# A minibinder for the MATH domain of At3g58340

The target is the MATH domain of At3g58340, a MATH domain and coiled-coil domain-containing protein from *Arabidopsis thaliana*.

Target sequence: DKKFCWEIKNFSSLNSERCHSVPVVIGDCKWRLVAFPKGYKADYLSLYLEVADFKSLPSGWRRYVKFRACIVNQLSQELSVQQETQRWFDQNAPGWGFENMLLLTELNAKDGGFLVNGQVMIVAEV

Starting binder, 78 residues: MKKREKLLISLFRRAWNSLLRQNGNKPFSPEQLFEIRYNLRFLAWIELEELGELTDEVKEEIDEILEEFLKKEVKKQQ

The two are predicted to dock like this:
């Protein structure tokens, strides 16, 4: 298993529909986290694991992955939100994750612990 | 059918067929269908954002096409 942290800085100022973590090499391919800061219809933060550059991988590639993600409550660790899934990734399903990872109202709540100094912290284990 | 709709249906069918094969060609459970919906929506969003076409109107269009696609495919499994 490989564990890595993604700090999304200036979260409230993001205008893009999508943002990405720096890729992490696991095995013979690169993986990255993908977040939709406005979510689907602006309800939730959505969070996915993606094989970066998946279109350039050889035909027939596959990887079985257990993906665990945690949105860290920076004030109280027990309030952190965690989800996990186990999936085959391939060229036709190169990303899996959690469309409803955390309500944006909870994420953005003043003193709620998820957004601190403009930063959201995500820990992933692959 | 419109050009975007053809793109989306092609994308969804390729992913659906792959996922079905991974599932031993057996019907998906309701829980699996929730996760598959998320995967398919993710693929559509990525594809259209890369084309510069992901607007609020297009997000609604994706949802409509996706739900109709899933309705038809689930019926075939019954």
């Amino acid at each position: 298993d490989k564990k890595f942290c993604w700090e999304i800085k200036n979260f409230s100022s993001l205008n893009s529909e999508r943002c990405h973590s720096v890729p992490v090499v696991i095995g013979d391919c690169k993986w990255r986290l993908v977040a939709f800061p406005k979510g689907y219809k602006a309800d939730y933060l959505s969070l996915y694991l993606e094989v970066a550059d998946f279109k350039s991988l050889p035909s027939g590639w596959r990887r079985y992955v257990k993906f665990r993600a945690c949105i860290v409550n920076q004030l109280s660790q027990e309030l952190s939100v965690q989800q996990e899934t186990q999936r085959w990734f391939d060229q036709n399903a190169p990303g899996w994750g959690f469309e409803n990872m955390l309500l944006l109202t909870e994420l953005n709540a003043k003193d709620g612990g998820f957004l601190v100094n403009g930063q959201v912290m995500i820990v992933a284990e692959v | 059918m419109k050009k975007r709709e053809k793109l989306l249906i092609s994308l969804f069918r390729r992913a659906w067929n792959s996922l079905l094969r991974q599932n031993g060609n057996k019907p998906f459970s309701p829980e699996q269908l929730f996760e598959i919906r998320y995967n398919l929506r993710f693929l559509a969003w990525i594809e259209l954002e890369e084309l510069g076409e992901l607007t609020d109107e297009v997000k609604e269009e994706i949802d409509e096409i996706l739900e109709e696609f899933l309705k038809k495919e689930v019926k075939k499994q019954q």

Every structure here is computed, and every statement about binding is a prediction rather than a measurement.

## Around the target's R18 and W96

Trial 1 combines L19I in the binder's first helix with E49D in its second. L19 rests against the target's W96, while E49 forms a salt bridge with the target's R18. Grafting the pair onto the starting design greatly improves its predicted grip, and this variant becomes the incumbent, the best design so far and the basis for further replacements. I19 and D49 keep the same partners. The shorter aspartate may hold its salt bridge with less loss of freedom, or isoleucine may fit the ring better, but their contributions cannot be separated.

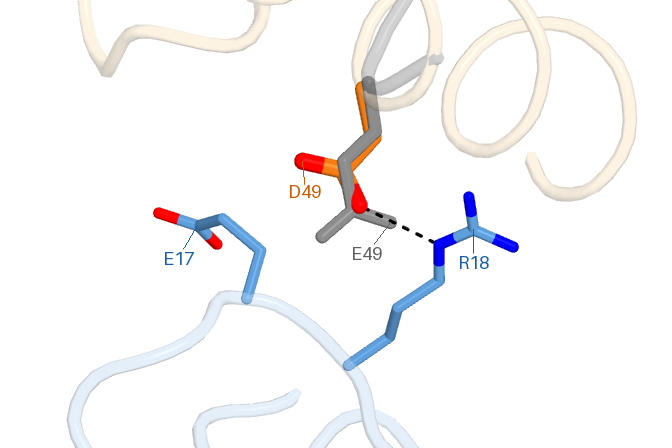
E49D beside the target's E17 and R18, with the old side chain in gray, the new one in orange and target residues in blue. Each close-up shows one of several predicted models, with close polar atoms joined by dashes; the text counts only contacts that most of the models share.

Trial 2 makes the replacement I36M in helix 2, where the isoleucine only grazes the target's W96. According to the prediction, the binder is no better or worse at holding the target, so the incumbent stays. Methionine also just brushes W96, which suggests that neither hydrophobic side chain contributes much here.

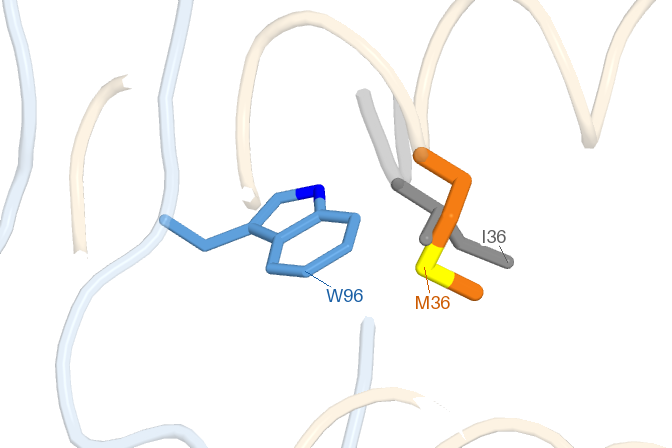
I36M near the target's W96.

## The target's loop from D90 to E99

Trial 3 pairs N39W with D63T. The binder's N39 hydrogen-bonds to the target backbone at G95 and lies against W96; D63, in helix 3, skims the target's K41. The computed verdict is strongly detrimental. W39 spreads over the target's R87, A93 and W96 without the backbone bond, and T63 hydrogen-bonds to the target's Y40. The binder shifts, and its I19 and Q22 lose their packing against target tryptophans. A bulky ring in a small polar site is a plausible cause, though D63T may share the responsibility.

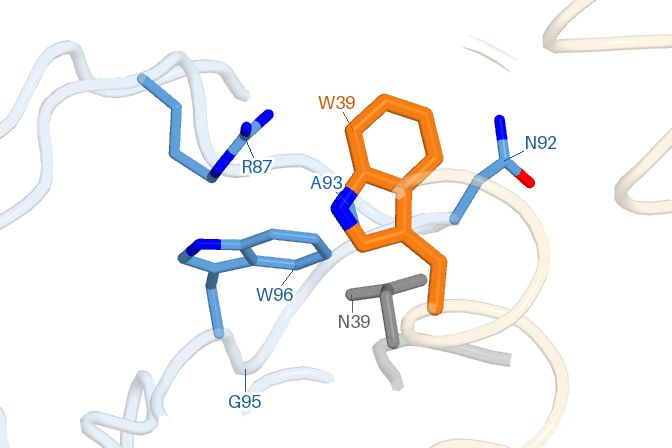
N39W among the target's R87, N92, A93, G95 and W96.

Trial 4 tests S18Q and D63G. In the incumbent, S18 of helix 1 hydrogen-bonds to the target's D90, and D63 has only its faint contact with the target's K41. The modelled grip of this variant loosens sharply. Q18 keeps the bond and adds packing against the target's D90 and N92, yet the binder's I19 and Q22 again lose their tryptophan contacts. G63 scarcely reaches the target's Y40. The longer glutamine may prop helix 1 away from the surface, and glycine may destabilize helix 3.

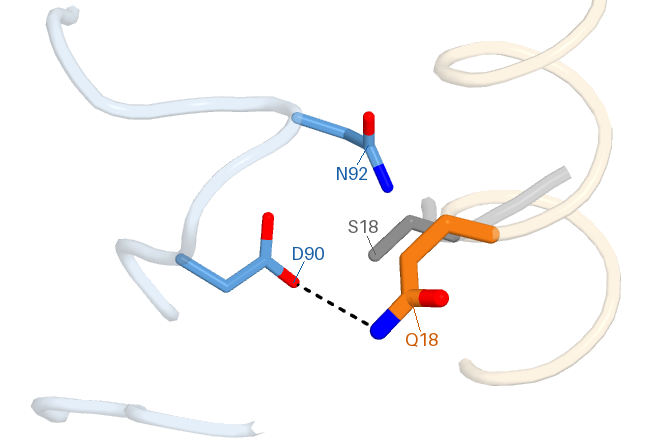
S18Q with the target's D90 and N92.

Trial 5 introduces A15T and R41H. The binder's A15 lightly touches the target's N92, while R41 lies against the target's Y40 and forms a salt bridge with its E99. Grafting these onto the incumbent greatly loosens its predicted grip. T15 hydrogen-bonds to the target backbone at N92 and presses on N92 and A93. H41 keeps the Y40 contact but loses the salt bridge, and the binder settles differently. Histidine, short and mostly neutral, is probably a poor substitute for arginine, although the added bulk at position 15 could also matter.

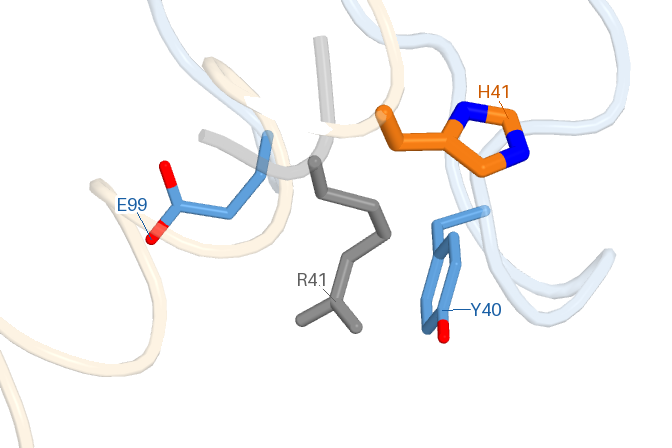
R41H with the target's Y40 and E99.

## Side-chain size beside the target's R18 and N92

Trial 6 makes the single replacement I46V, at a helix 2 residue that leans on the target's R18. According to the prediction, it makes the binder better at holding the target, and the variant becomes the incumbent. Valine meets the same arginine, so the contacts do not explain the gain. The smaller side chain may simply fit more comfortably.

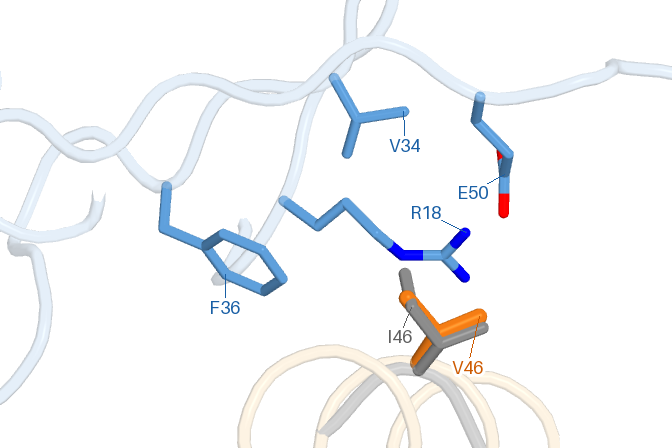
I46V with the target's R18, V34, F36 and E50.

Trial 7 tests A15Q alone, at the helix 1 alanine that just reaches the target's N92. The computed verdict is detrimental. Glutamine engages N92 no more closely, while the binder's R14 loses its contact there, Q22 changes hydrogen-bond partners, and N39 loses its bond to the target's G95. Together with trial 5, this suggests that position 15 is best kept small.

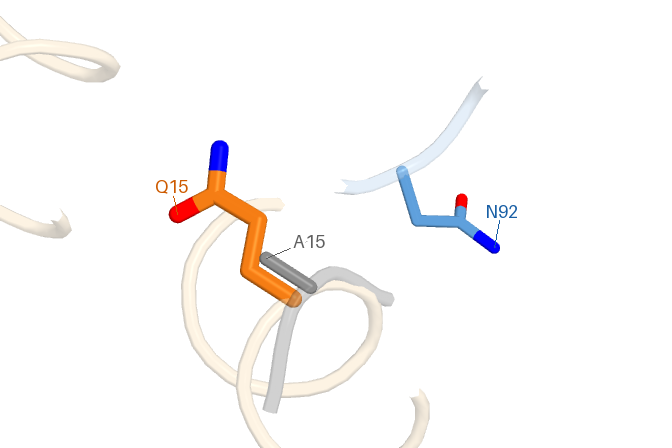
A15Q beside the target's N92.

## Hydrogen bonds near the target's W88 and G95

Trial 8 combines N39Y and W45Y. N39 holds the target's G95 backbone and touches W96, while the binder's W45 covers the target's F36, G39 and Y40. The predicted grip loosens markedly. Y39 still bonds to G95 and adds contact with the target's A93; Y45 retains F36 and Y40 and bonds to the latter's backbone. Elsewhere, the binder's F42 loses contact with the target's V34. As in trial 3, a large ring at position 39 may disturb its neighbours, even with a backbone bond preserved.

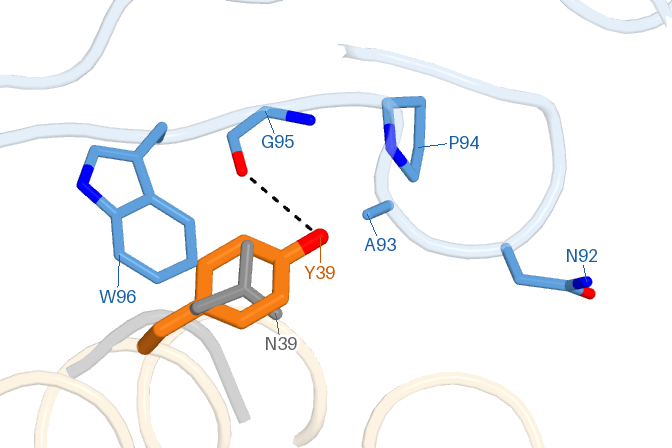
N39Y along the target's loop from N92 to W96.

Trial 9 brings together Q22L and I36W. Q22 lies against the target's W88 and hydrogen-bonds to its D90, whereas I36 is at the fringe of the target's W96. Grafting both onto the incumbent loosens its modelled grip. L22 contacts the target's R62 and W88, and W36 meets its R87 and W96. However, leucine cannot make the D90 bond, and the binder's N39 loses its backbone bond. The added hydrophobic contact apparently fails to repay these polar losses.

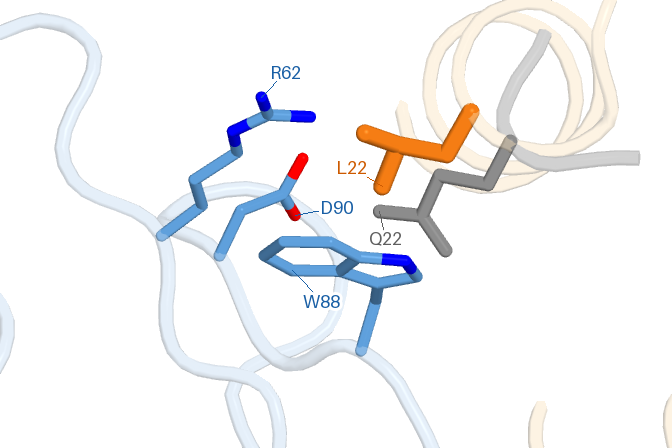
Q22L with the target's R62, W88 and D90.

Trial 10 shortens two acids in helix 2 through E35D and E50D. The binder's E35 hydrogen-bonds to the target's T85 and rests on W96, and the binder's E50 pairs with the target's R18. According to the prediction, the variant is worse at holding the target. D50 keeps its salt bridge, but D35 loses T85 and hardly reaches W96. Reach may therefore matter at position 35, though neither replacement is tested alone.

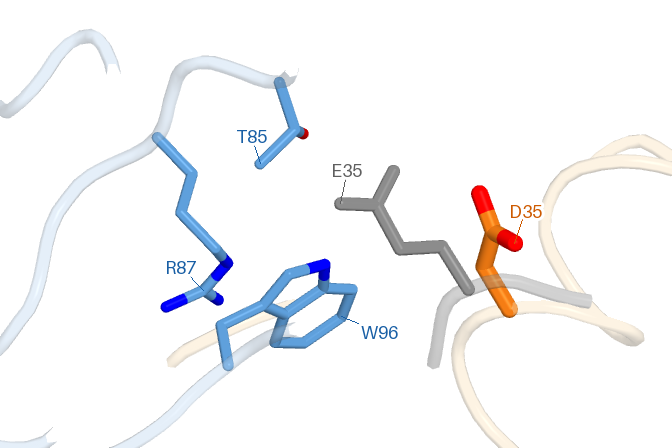
E35D with the target's T85, R87 and W96.

## The target's aromatic patch and its borders

Trial 11 places K59P in helix 3, where the lysine forms a salt bridge with the target's E17. The computed verdict is probably detrimental, and the incumbent stays. The backbone of P59 hydrogen-bonds to the target's Y40, but the salt bridge is gone. Both the lost charge and proline's tendency to distort helices could contribute.

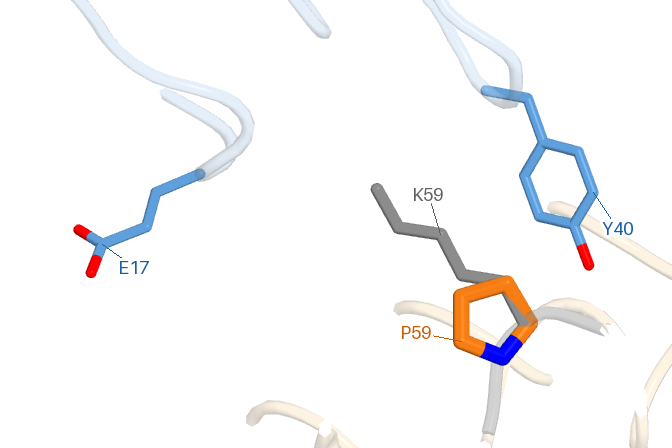
K59P with the target's E17 and Y40.

Trial 12 joins L20F to F42Y. The binder's L20 has no persistent contact with the target, while F42 nestles among the target's V34, F36, Y48, E50 and G95. The predicted grip neither tightens nor loosens appreciably, and neither replacement is kept. F20 remains uninvolved, and Y42 keeps most of the packing while hydrogen-bonding to the target's E50. The new bond may only offset the cost of removing water from the hydroxyl group.

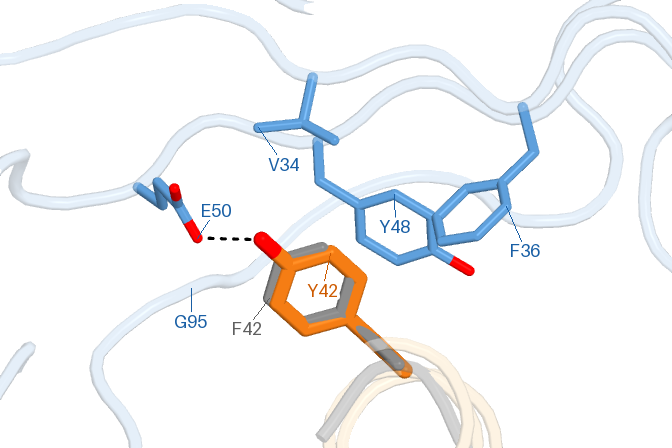
F42Y among the target's V34, F36, Y48, E50 and G95.

Trial 13 couples N39Y with W45G, altering the binder's contacts with the target's G95 and W96 and with its F36, G39 and Y40, respectively. Grafting the pair onto the incumbent greatly loosens its computed grip. Y39 now bonds to the target backbone at N92 and A93, while G45 makes only glancing contact with F36 and Y40. Removing the ring probably costs both packing and helix stability, but the bulky Y39 is again a suspect.

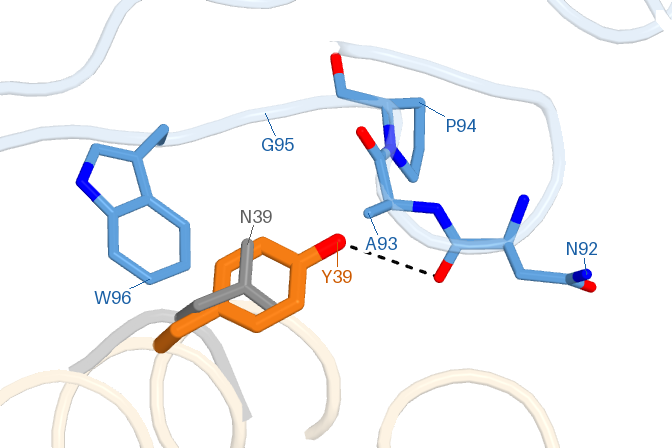
N39Y with the target's N92, A93, P94, G95 and W96.

Trial 14 combines Y38N and W45Y in helix 2. Y38 lies against the target's E99, and W45 spans the target's F36, G39 and Y40. According to the prediction, the pair makes the binder better at holding the target, and both replacements are kept. N38 still touches E99, while Y45 retains only F36, so the contacts offer no clear reason for the gain. Because W45Y is tolerated here, N39Y looks the likelier cause of the decline in trial 8.

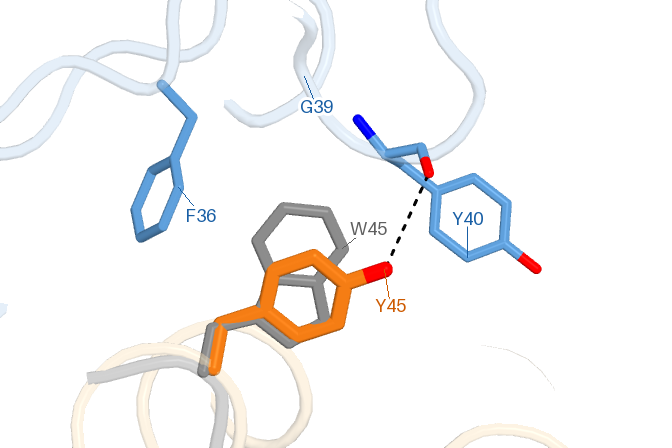
W45Y with the target's F36, G39 and Y40.

## The interface as a whole

The trial 14 variant is the best of the series. It carries L19I, Y38N, W45Y, I46V and E49D, has a confidently modelled interface, and is predicted to hold the target far better than the starting design.

Final sequence: MKKREKLLISLFRRAWNSILRQNGNKPFSPEQLFEIRNNLRFLAYVELDELGELTDEVKEEIDEILEEFLKKEVKKQQ

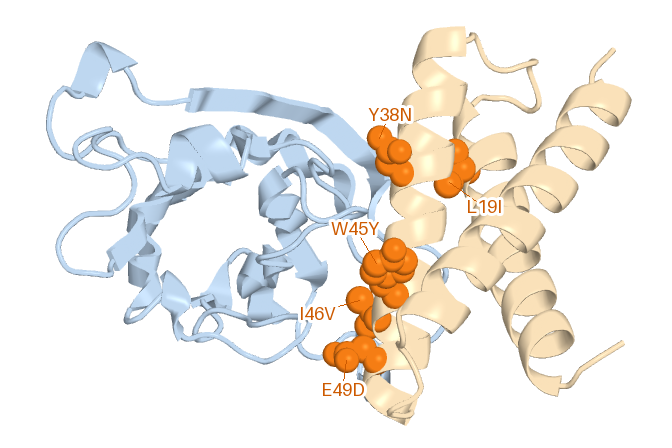
The final complex, with the target in pale blue, the binder in pale orange and the side chains that differ from the start as orange spheres.

The predictions favor an aromatic centre on binder helix 2: phenylalanine or tyrosine at position 42 against the target's V34, F36 and Y48, and a ring at 45, where tyrosine suffices alongside N38. Around this centre they favor complementary charges. The binder's D49 and E50 meet the target's R18, with a compact valine at 46 beside them, while its E35, R41 and probably K59 serve the target's R87, E99 and E17, respectively.

Along the target's stretch from W88 to W96, the predictions favor modest, well-placed binder side chains: asparagine at 39 for the G95 backbone, serine at 18 and glutamine at 22 for D90, and an aliphatic residue at 19 for W96. They argue against enlarging the binder's A15. With less certainty, since these replacements come in pairs, they also argue against large rings at 39, a longer residue at 18, a nonpolar one at 22, a shorter acid at 35, loss of charge at 41 or 63, and glycine within the helices.